Client: The target is a bacterial Roadblock/LAMTOR2 domain-containing protein: MNRLLEKLNEIPGVLGSMVMTDDGIPVASRLSEEIDEECVAAFSSTARLAVNRTAMHCSGEEPEEVILEAEGGNLLLINLDGATLAVMTHAGLELNTGLLEIRSLARRLSGILEIRIS

The starting nanobody, numbered sequentially along the chain, is: QVQLVESGGGLAQAGGSLRLSCAASGRTSSILAVAWFRQPPGKEREFVAAGERDLSTPYYADSVKGRFTISRDNAKNTVYLQMNSLKPEDTAVYYCAAIAPRSGSITRLRLYWGQGTQVTVSS

Predicted starting complex, target first:
């Protein structure tokens, strides 16, 4: 798991990454020491809950990806079916080339988590 | 699209209480989640409290848990932070934040910040 997070952080423009439970409990992270893990987990889990509540009323399905845009950067939240991957990126990053690689790594993380829970 | 204005900051003594308000205007019906952050002198902005719009399951930083409470007015355009048992280390600029859809898509969200309100806790 940590090796995959390190690969995520090698993608140009990625500032850090974290896997957490859907309740916001960190499972693994690769964040700089100045980034508060509790803060990322709280903000990510709150945003996911709010979005999922709205989506279930409208479409009946959880979104696979949610992007939170801020002036200083982006927070990408990816559904791992029982967990959430949070990826922090630069605001000026070209996400087109990085998104496919991020999705590929997220798929591998989801596979690891499924083995763990079975 | 969403504007946030904090108020209620000021000077308090250790052990005292303050109540911060965050008034939202603009497209307030689109707000999905709200939060309070703070920036102590010479430090980075840090998380304090958050919750989805109805605040049914709020979340708190360990440093404030049991002392601070996030809540909202029944009018639903104002979010509060009740700060009890204040300590000098609670001295900071407190910021209100909100998450809302940028363009009507619930998977494309924008983070909005207020301008902040100063809280100073003296010993």
């Amino acid at each position: 798991m940590n090796r995959l997070l390190e690969k995520l952080n090698e993608i140009p423009g990625v500032l850090g990454s974290m896997v957490m439970t859907d309740d916001g409990i960190p499972v693994a992270s690769r964040l700089s020491e100045e980034i508060d893990e509790e803060c990322v987990a709280a903000f990510s889990s709150t945003a996911r809950l709010a979005v999922n509540r709205t989506a279930m009323h409208c479409s009946g399905e959880e979104p696979e990806e949610v992007i939170l845009e801020a002036e200083g950067g982006n927070l990408l939240l990816i559904n791992l079916d029982g967990a959430t991957l949070a990826v922090m990126t630069h605001a000026g990053l070209e996400l087109n080339t990085g998104l496919l690689e991020i999705r590929s790594l997220a798929r591998r993380l989801s596979g690891i988590l499924e083995i763990r829970i079975s | 699209q969403v504007q946030l204005v904090e108020s209620g900051g000021g000077l308090a003594q250790a052990g005292g209480s303050l109540r911060l308000s965050c008034a939202a205007s603009g497209r307030t019906s689109s707000i999905l989640a709200v939060a309070w952050f703070r920036q102590p002198p010479g430090k980075e902005r840090e998380f304090v409290a958050a919750g989805e719009r109805d605040l049914s399951t709020p979340y708190y930083a360990d440093s404030v848990k049991g002392r601070f409470t996030i809540s909202r007015d029944n009018a639903k355009n104002t979010v509060y932070l009740q700060m009890n048992s204040l300590k000098p280390e609670d001295t900071a600029v407190y910021y209100c934040a909100a998450i809302a859809p940028r363009s009507g898509s619930i998977t494309r969200l924008r983070l909005y910040w207020g301008q902040g309100t100063q809280v100073t806790v003296s010993s």

Consultant: All structures and outcomes here are computed predictions, not laboratory measurements.

Client: What does S56W do in the binder's CDR2?

Consultant: Predicted affinity is essentially unchanged, so the starting design remains the reference, our running best. Ser56 only grazes the target's Arg53, and tryptophan finds no lasting contact, although the binder's Leu55 now leans on that arginine. The large ring seems to have no surface to cover.

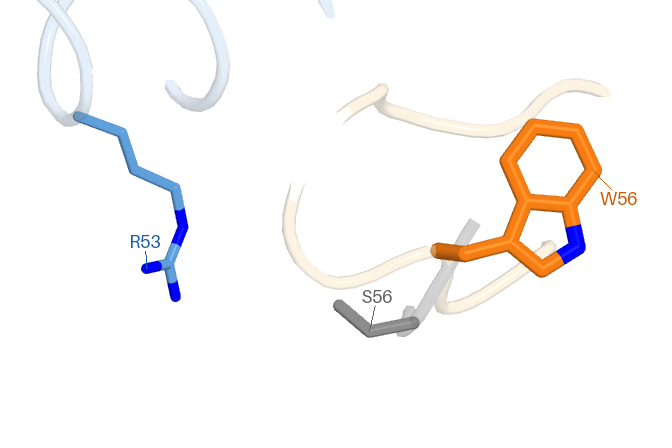
S56W beside the target's Arg53, with the old side chain gray, the new one orange and target residues blue. The close-ups each come from a single predicted structure, whose polar contacts are dashed; a bond that most other predictions lack is treated as absent in the text.

Client: And E52H, in the same loop?

Consultant: It comes out level in the prediction and is not kept. Histidine rests against the target's Ala50 and Arg53 as Glu52 does, but gives up the salt bridge to Arg53. That charge pair apparently contributes little.

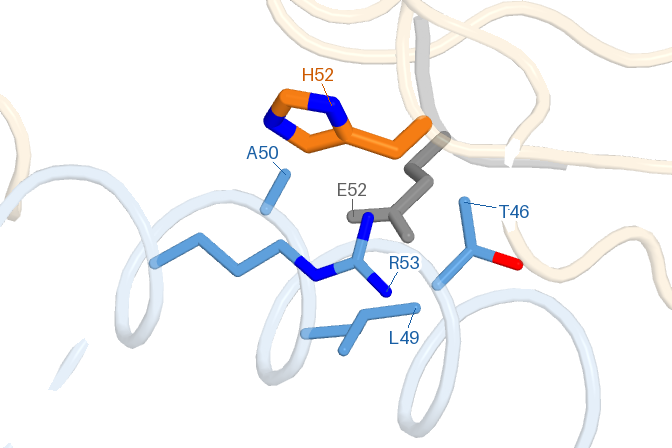
E52H with the target's Thr46, Leu49, Ala50 and Arg53.

Client: How about Y59H+R102Y?

Consultant: This candidate comes out ahead in the prediction and becomes the reference. In CDR2, His59 keeps the tyrosine's contact with the target's Ala42 and adds a hydrogen bond to Ser45. In CDR3, Tyr102 stays against the target's Glu69, with a hydrogen bond replacing the arginine's salt bridge. The binder's Leu109 loses contact with the target's Val51. Either new hydrogen bond could help, but the swaps arrive together, so neither can take the credit.

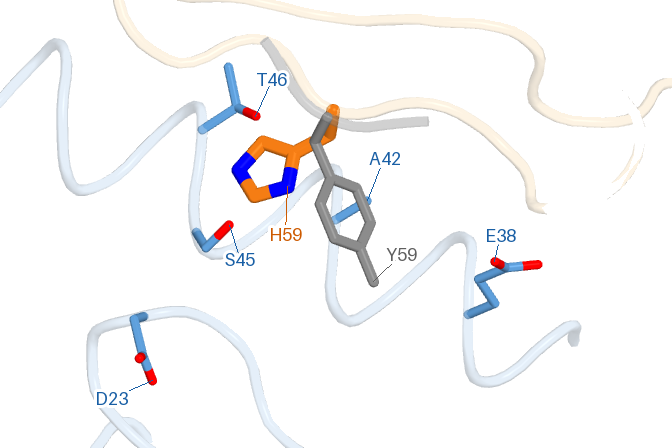
Y59H with the target's Asp23, Glu38, Ala42, Ser45 and Thr46.

Client: What happens with I99M+L109F, both in CDR3?

Consultant: Predicted affinity decreases sharply, and the pair is dropped. In the reference, Ile99 sits against the target's Phe43 and Leu68, while Leu109 meets Val66 and Leu68 and forms backbone hydrogen bonds with the target's strand at Ile67 and Glu69. The candidate cannot be placed reliably, so there are no new contacts to read. Both replacements are hydrophobic, which suggests that shape matters too.

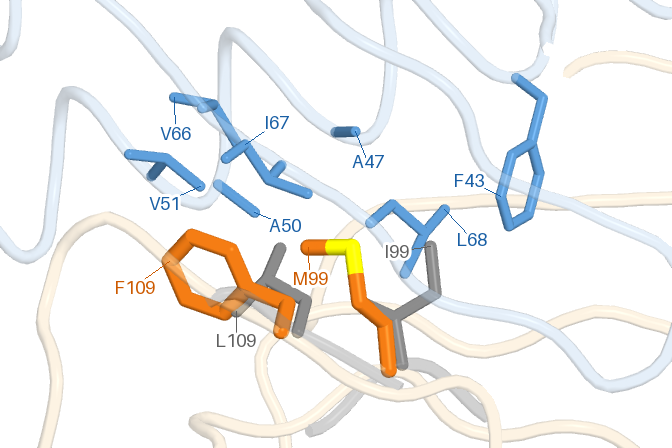
I99M+L109F with the target's Phe43, Ala47, Ala50, Val51, Val66, Ile67 and Leu68.

Client: And I99Q alone?

Consultant: It falls far behind in the prediction, with no trustworthy binding arrangement, and Ile99 stays. Glutamine would put a polar amide against the target's Phe43 and Leu68, whose side chains offer it no hydrogen bonds. Losing the isoleucine's hydrophobic fit probably explains the result.

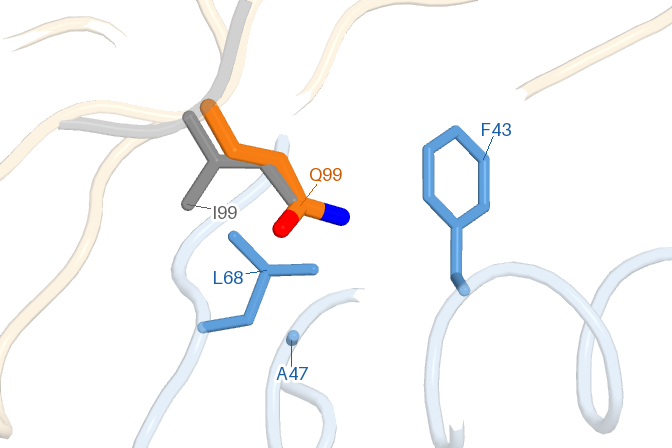
I99Q with the target's Phe43, Ala47 and Leu68.

Client: What about I106T, further along CDR3?

Consultant: Predicted affinity decreases, so the reference stands. Ile106 lies against the target's Thr54 and Ala55, whereas the smaller, more polar threonine only brushes Val51 and Thr54. A new contact between the binder's Ala35 and the target's Phe43 does not appear to make up for the lost coverage.

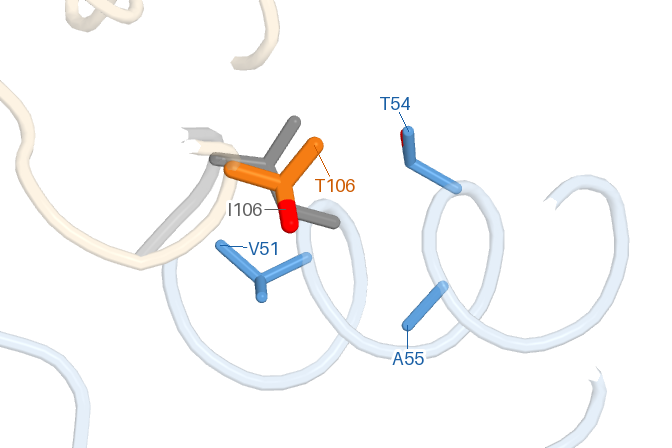
I106T with the target's Val51, Thr54 and Ala55.

Client: How does L32I+G51R fare?

Consultant: The pair comes out behind in the prediction and is set aside. In CDR1, Leu32 skims the target's Ala50, Val51 and Thr54, while isoleucine settles against Ala50. In CDR2, Arg51 hardly reaches the target's Thr46, just like the glycine. The binder's Leu109 regains the target's Val51, but Ser56 loses the hydrogen bond it makes to the target's Arg53 in this reference. The cost cannot be assigned to either swap.

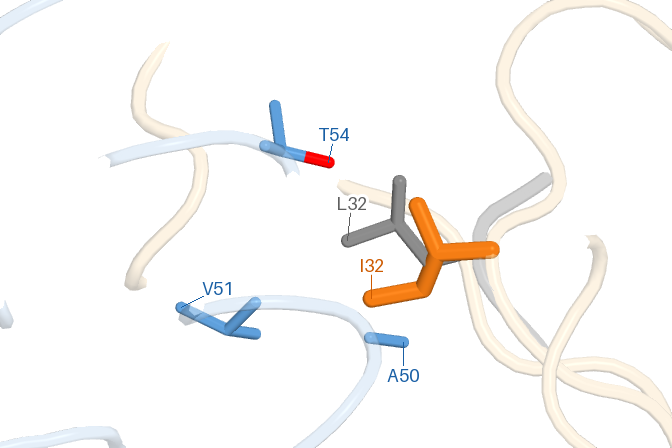
L32I with the target's Ala50, Val51 and Thr54.

Client: What does L109Y give?

Consultant: A decrease in predicted affinity, so Leu109 stays. Tyrosine preserves the leucine's backbone bonds and its contacts with the target's Val66 and Leu68, and adds Val51. The binder's Leu32 and Ala35 gain contacts too. However, its Phe37, Ser56 and Ile106 lose theirs with the target's Cys39, Arg53 and Thr54, respectively. The larger ring may fit only by shifting the surrounding interface.

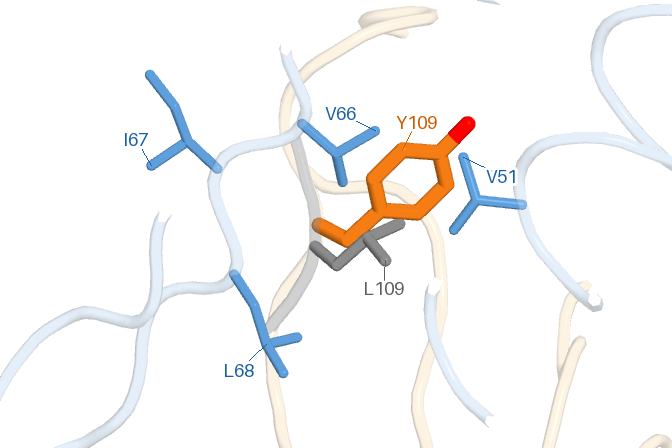
L109Y with the target's Val51, Val66, Ile67 and Leu68.

Client: And A33T, in CDR1?

Consultant: Predicted affinity holds about steady, and the swap is not carried forward. Alanine lightly touches the target's Thr46 and Ala50, and threonine is equally marginal at Thr46 and Ala47. The binder's Leu32, Ala35 and Phe47 gain contacts while Glu52 and Ser56 lose some, apparently an even trade.

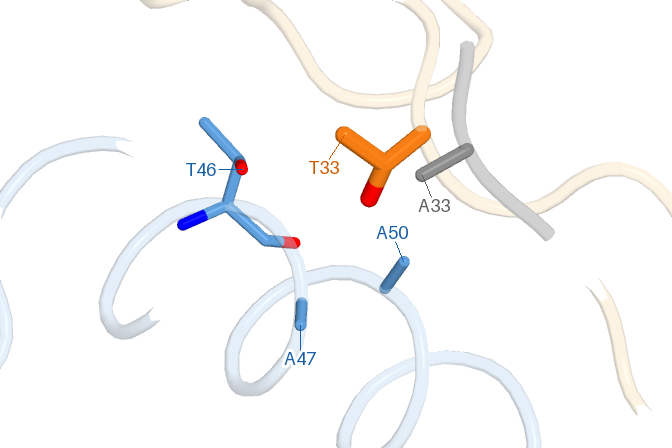
A33T with the target's Thr46, Ala47 and Ala50.

Client: What about G51K?

Consultant: This one comes out behind in the prediction, and Gly51 stays. The glycine's faint contact with the target's Thr46 disappears, and lysine finds no steady partner. As in the Arg51 candidate, the binder's Leu109 gains the target's Val51 and Ser56 loses its bond to Arg53. A long, charged side chain may disturb CDR2 while offering the target nothing.

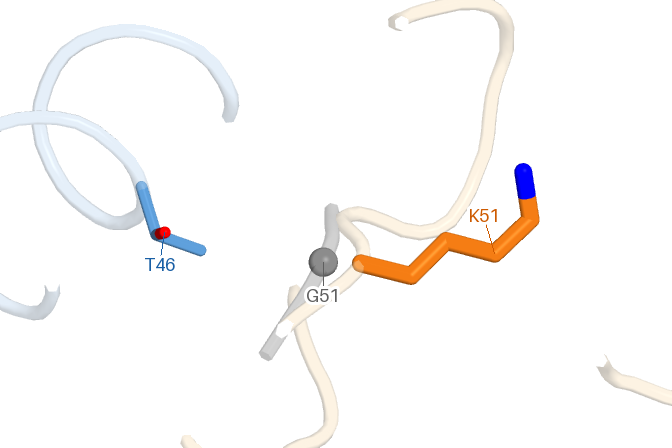
G51K with the target's Thr46.

Client: How does G51A+I99S do?

Consultant: Predicted affinity decreases steeply, and both swaps are discarded. No dependable complex emerges. Gly51 has only its faint contact with the target's Thr46 to lose, whereas a small, polar serine is unlikely to replace Ile99 against the target's Phe43 and Leu68. That echoes I99Q, though Ala51 may contribute.

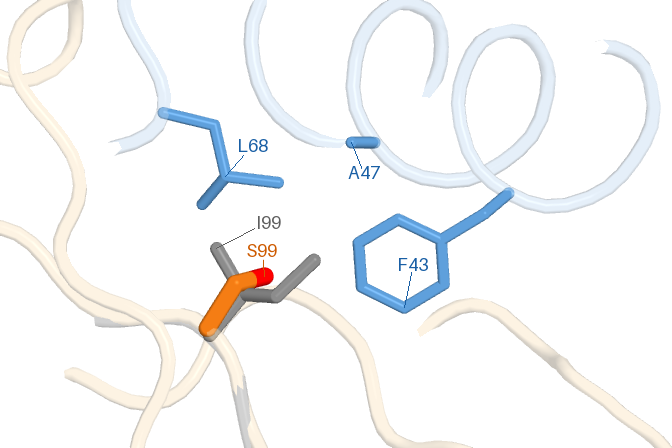
I99S with the target's Phe43, Ala47 and Leu68.

Client: And D54G, in CDR2?

Consultant: Predicted affinity increases, making this the new reference. Asp54 forms a salt bridge with the target's Arg53, and glycine makes no lasting contact at all, so the contacts do not explain the gain. Glycine might let the loop adopt a more comfortable backbone shape.

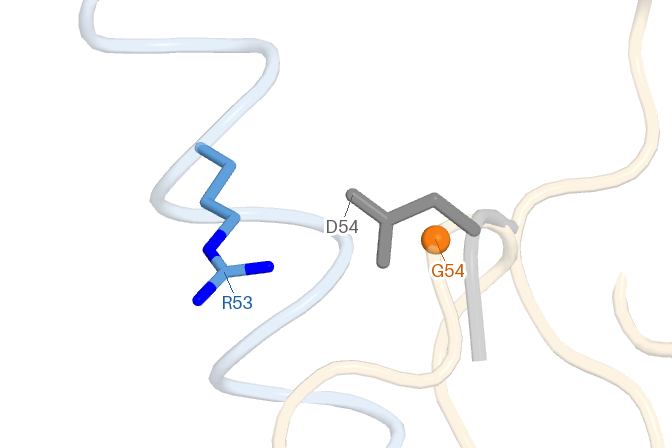
D54G with the target's Arg53.

Client: What does A50I do in that loop?

Consultant: It comes out ahead in the prediction and takes over as the reference. The binder's Ala50 scarcely reaches the target's Phe43 and Thr46, while isoleucine nestles against both and against Ala42. The binder's Phe47 also gains Phe43, and Glu52 shifts from the target's Ala50 to Thr46. The binder's Leu111 loses Phe43, and Ser56 loses its bond to Arg53. Filling spare room along the target's helix with a branched hydrophobic group plausibly outweighs those losses.

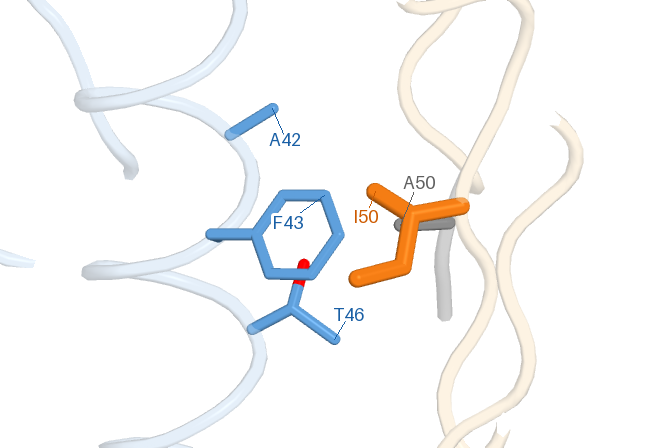
A50I with the target's Ala42, Phe43 and Thr46.

Client: How about L111Y, in CDR3?

Consultant: The candidate lands far behind in the prediction, so Leu111 stays. Tyrosine contacts the target's Phe43, Leu68 and Ala70, but the leucine's backbone hydrogen bond to Glu69 is gone. Accommodating the ring probably pulls this part of CDR3 off the target's strand.

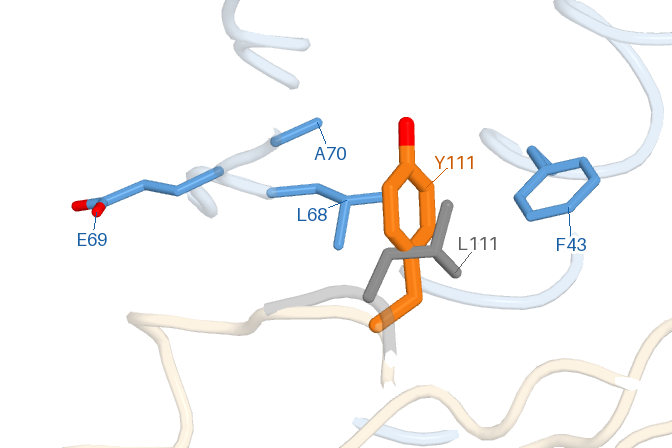
L111Y with the target's Phe43, Leu68, Glu69 and Ala70.

Client: And I99F+L109Y?

Consultant: Predicted affinity decreases greatly, and the reference is unchanged. Phe99 retains the target's Phe43 and Leu68, and Tyr109 retains the leucine's contacts and backbone bonds. Yet the binder's Ile106 lets go of the target's Val51 and Thr54, and Thr107 of Val66. The rings may crowd CDR3. L109Y alone is unfavorable on an earlier reference, so Phe99 cannot take all the blame.

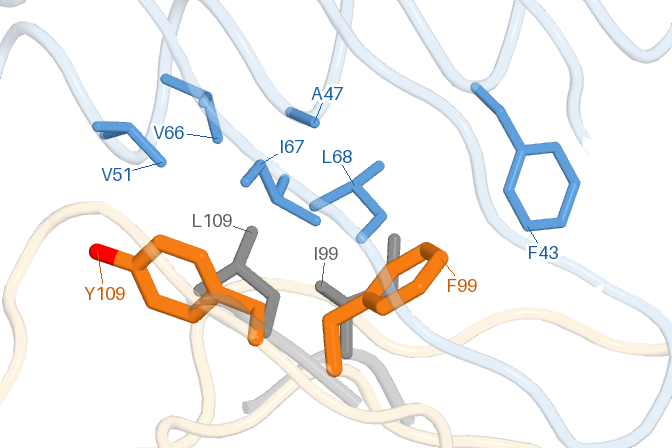
I99F+L109Y with the target's Phe43, Ala47, Val51, Val66, Ile67 and Leu68.

Client: Which design is best overall?

Consultant: The one carrying A50I+D54G+Y59H+R102Y, which comes out far ahead of the start in the prediction, with a moderately confident modelled interface: QVQLVESGGGLAQAGGSLRLSCAASGRTSSILAVAWFRQPPGKEREFVAIGERGLSTPHYADSVKGRFTISRDNAKNTVYLQMNSLKPEDTAVYYCAAIAPYSGSITRLRLYWGQGTQVTVSS

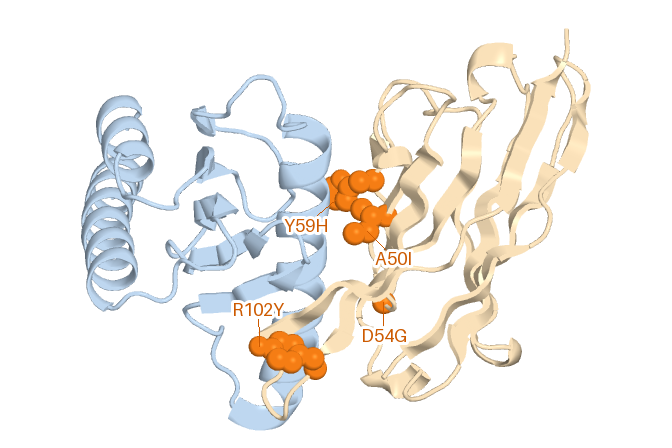
The final complex, target pale blue and binder pale orange, with side chains that differ from the start as orange spheres.

Client: What does this target want from a binder?

Consultant: The predictions favor a CDR3 that pairs with the target's strand, bonding through the backbone of Thr107, Leu109 and Leu111 to Ile67 and Glu69. The binder's Arg108 and Arg110 add salt bridges to Glu69.

They also favor branched aliphatic side chains on the target's hydrophobic surface: Ile99 against Phe43 and Leu68, Leu109 against Val51, Val66 and Leu68, Ile106 against Val51 and Thr54, and Ile50 against Ala42, Phe43 and Thr46. The binder's framework Phe37 and Phe47 cover the target's Cys39 and Phe43. His59 and Tyr102, which hydrogen bond to the target's Ser45 and Glu69, are supported only as a pair.

Salt bridges to the target's Arg53 look dispensable individually, and glycine is preferred to aspartate at binder position 54. In the binder, the predictions argue against polar replacements at 99 or 106, aromatic rings at 109 or 111, and long, positively charged side chains at 51.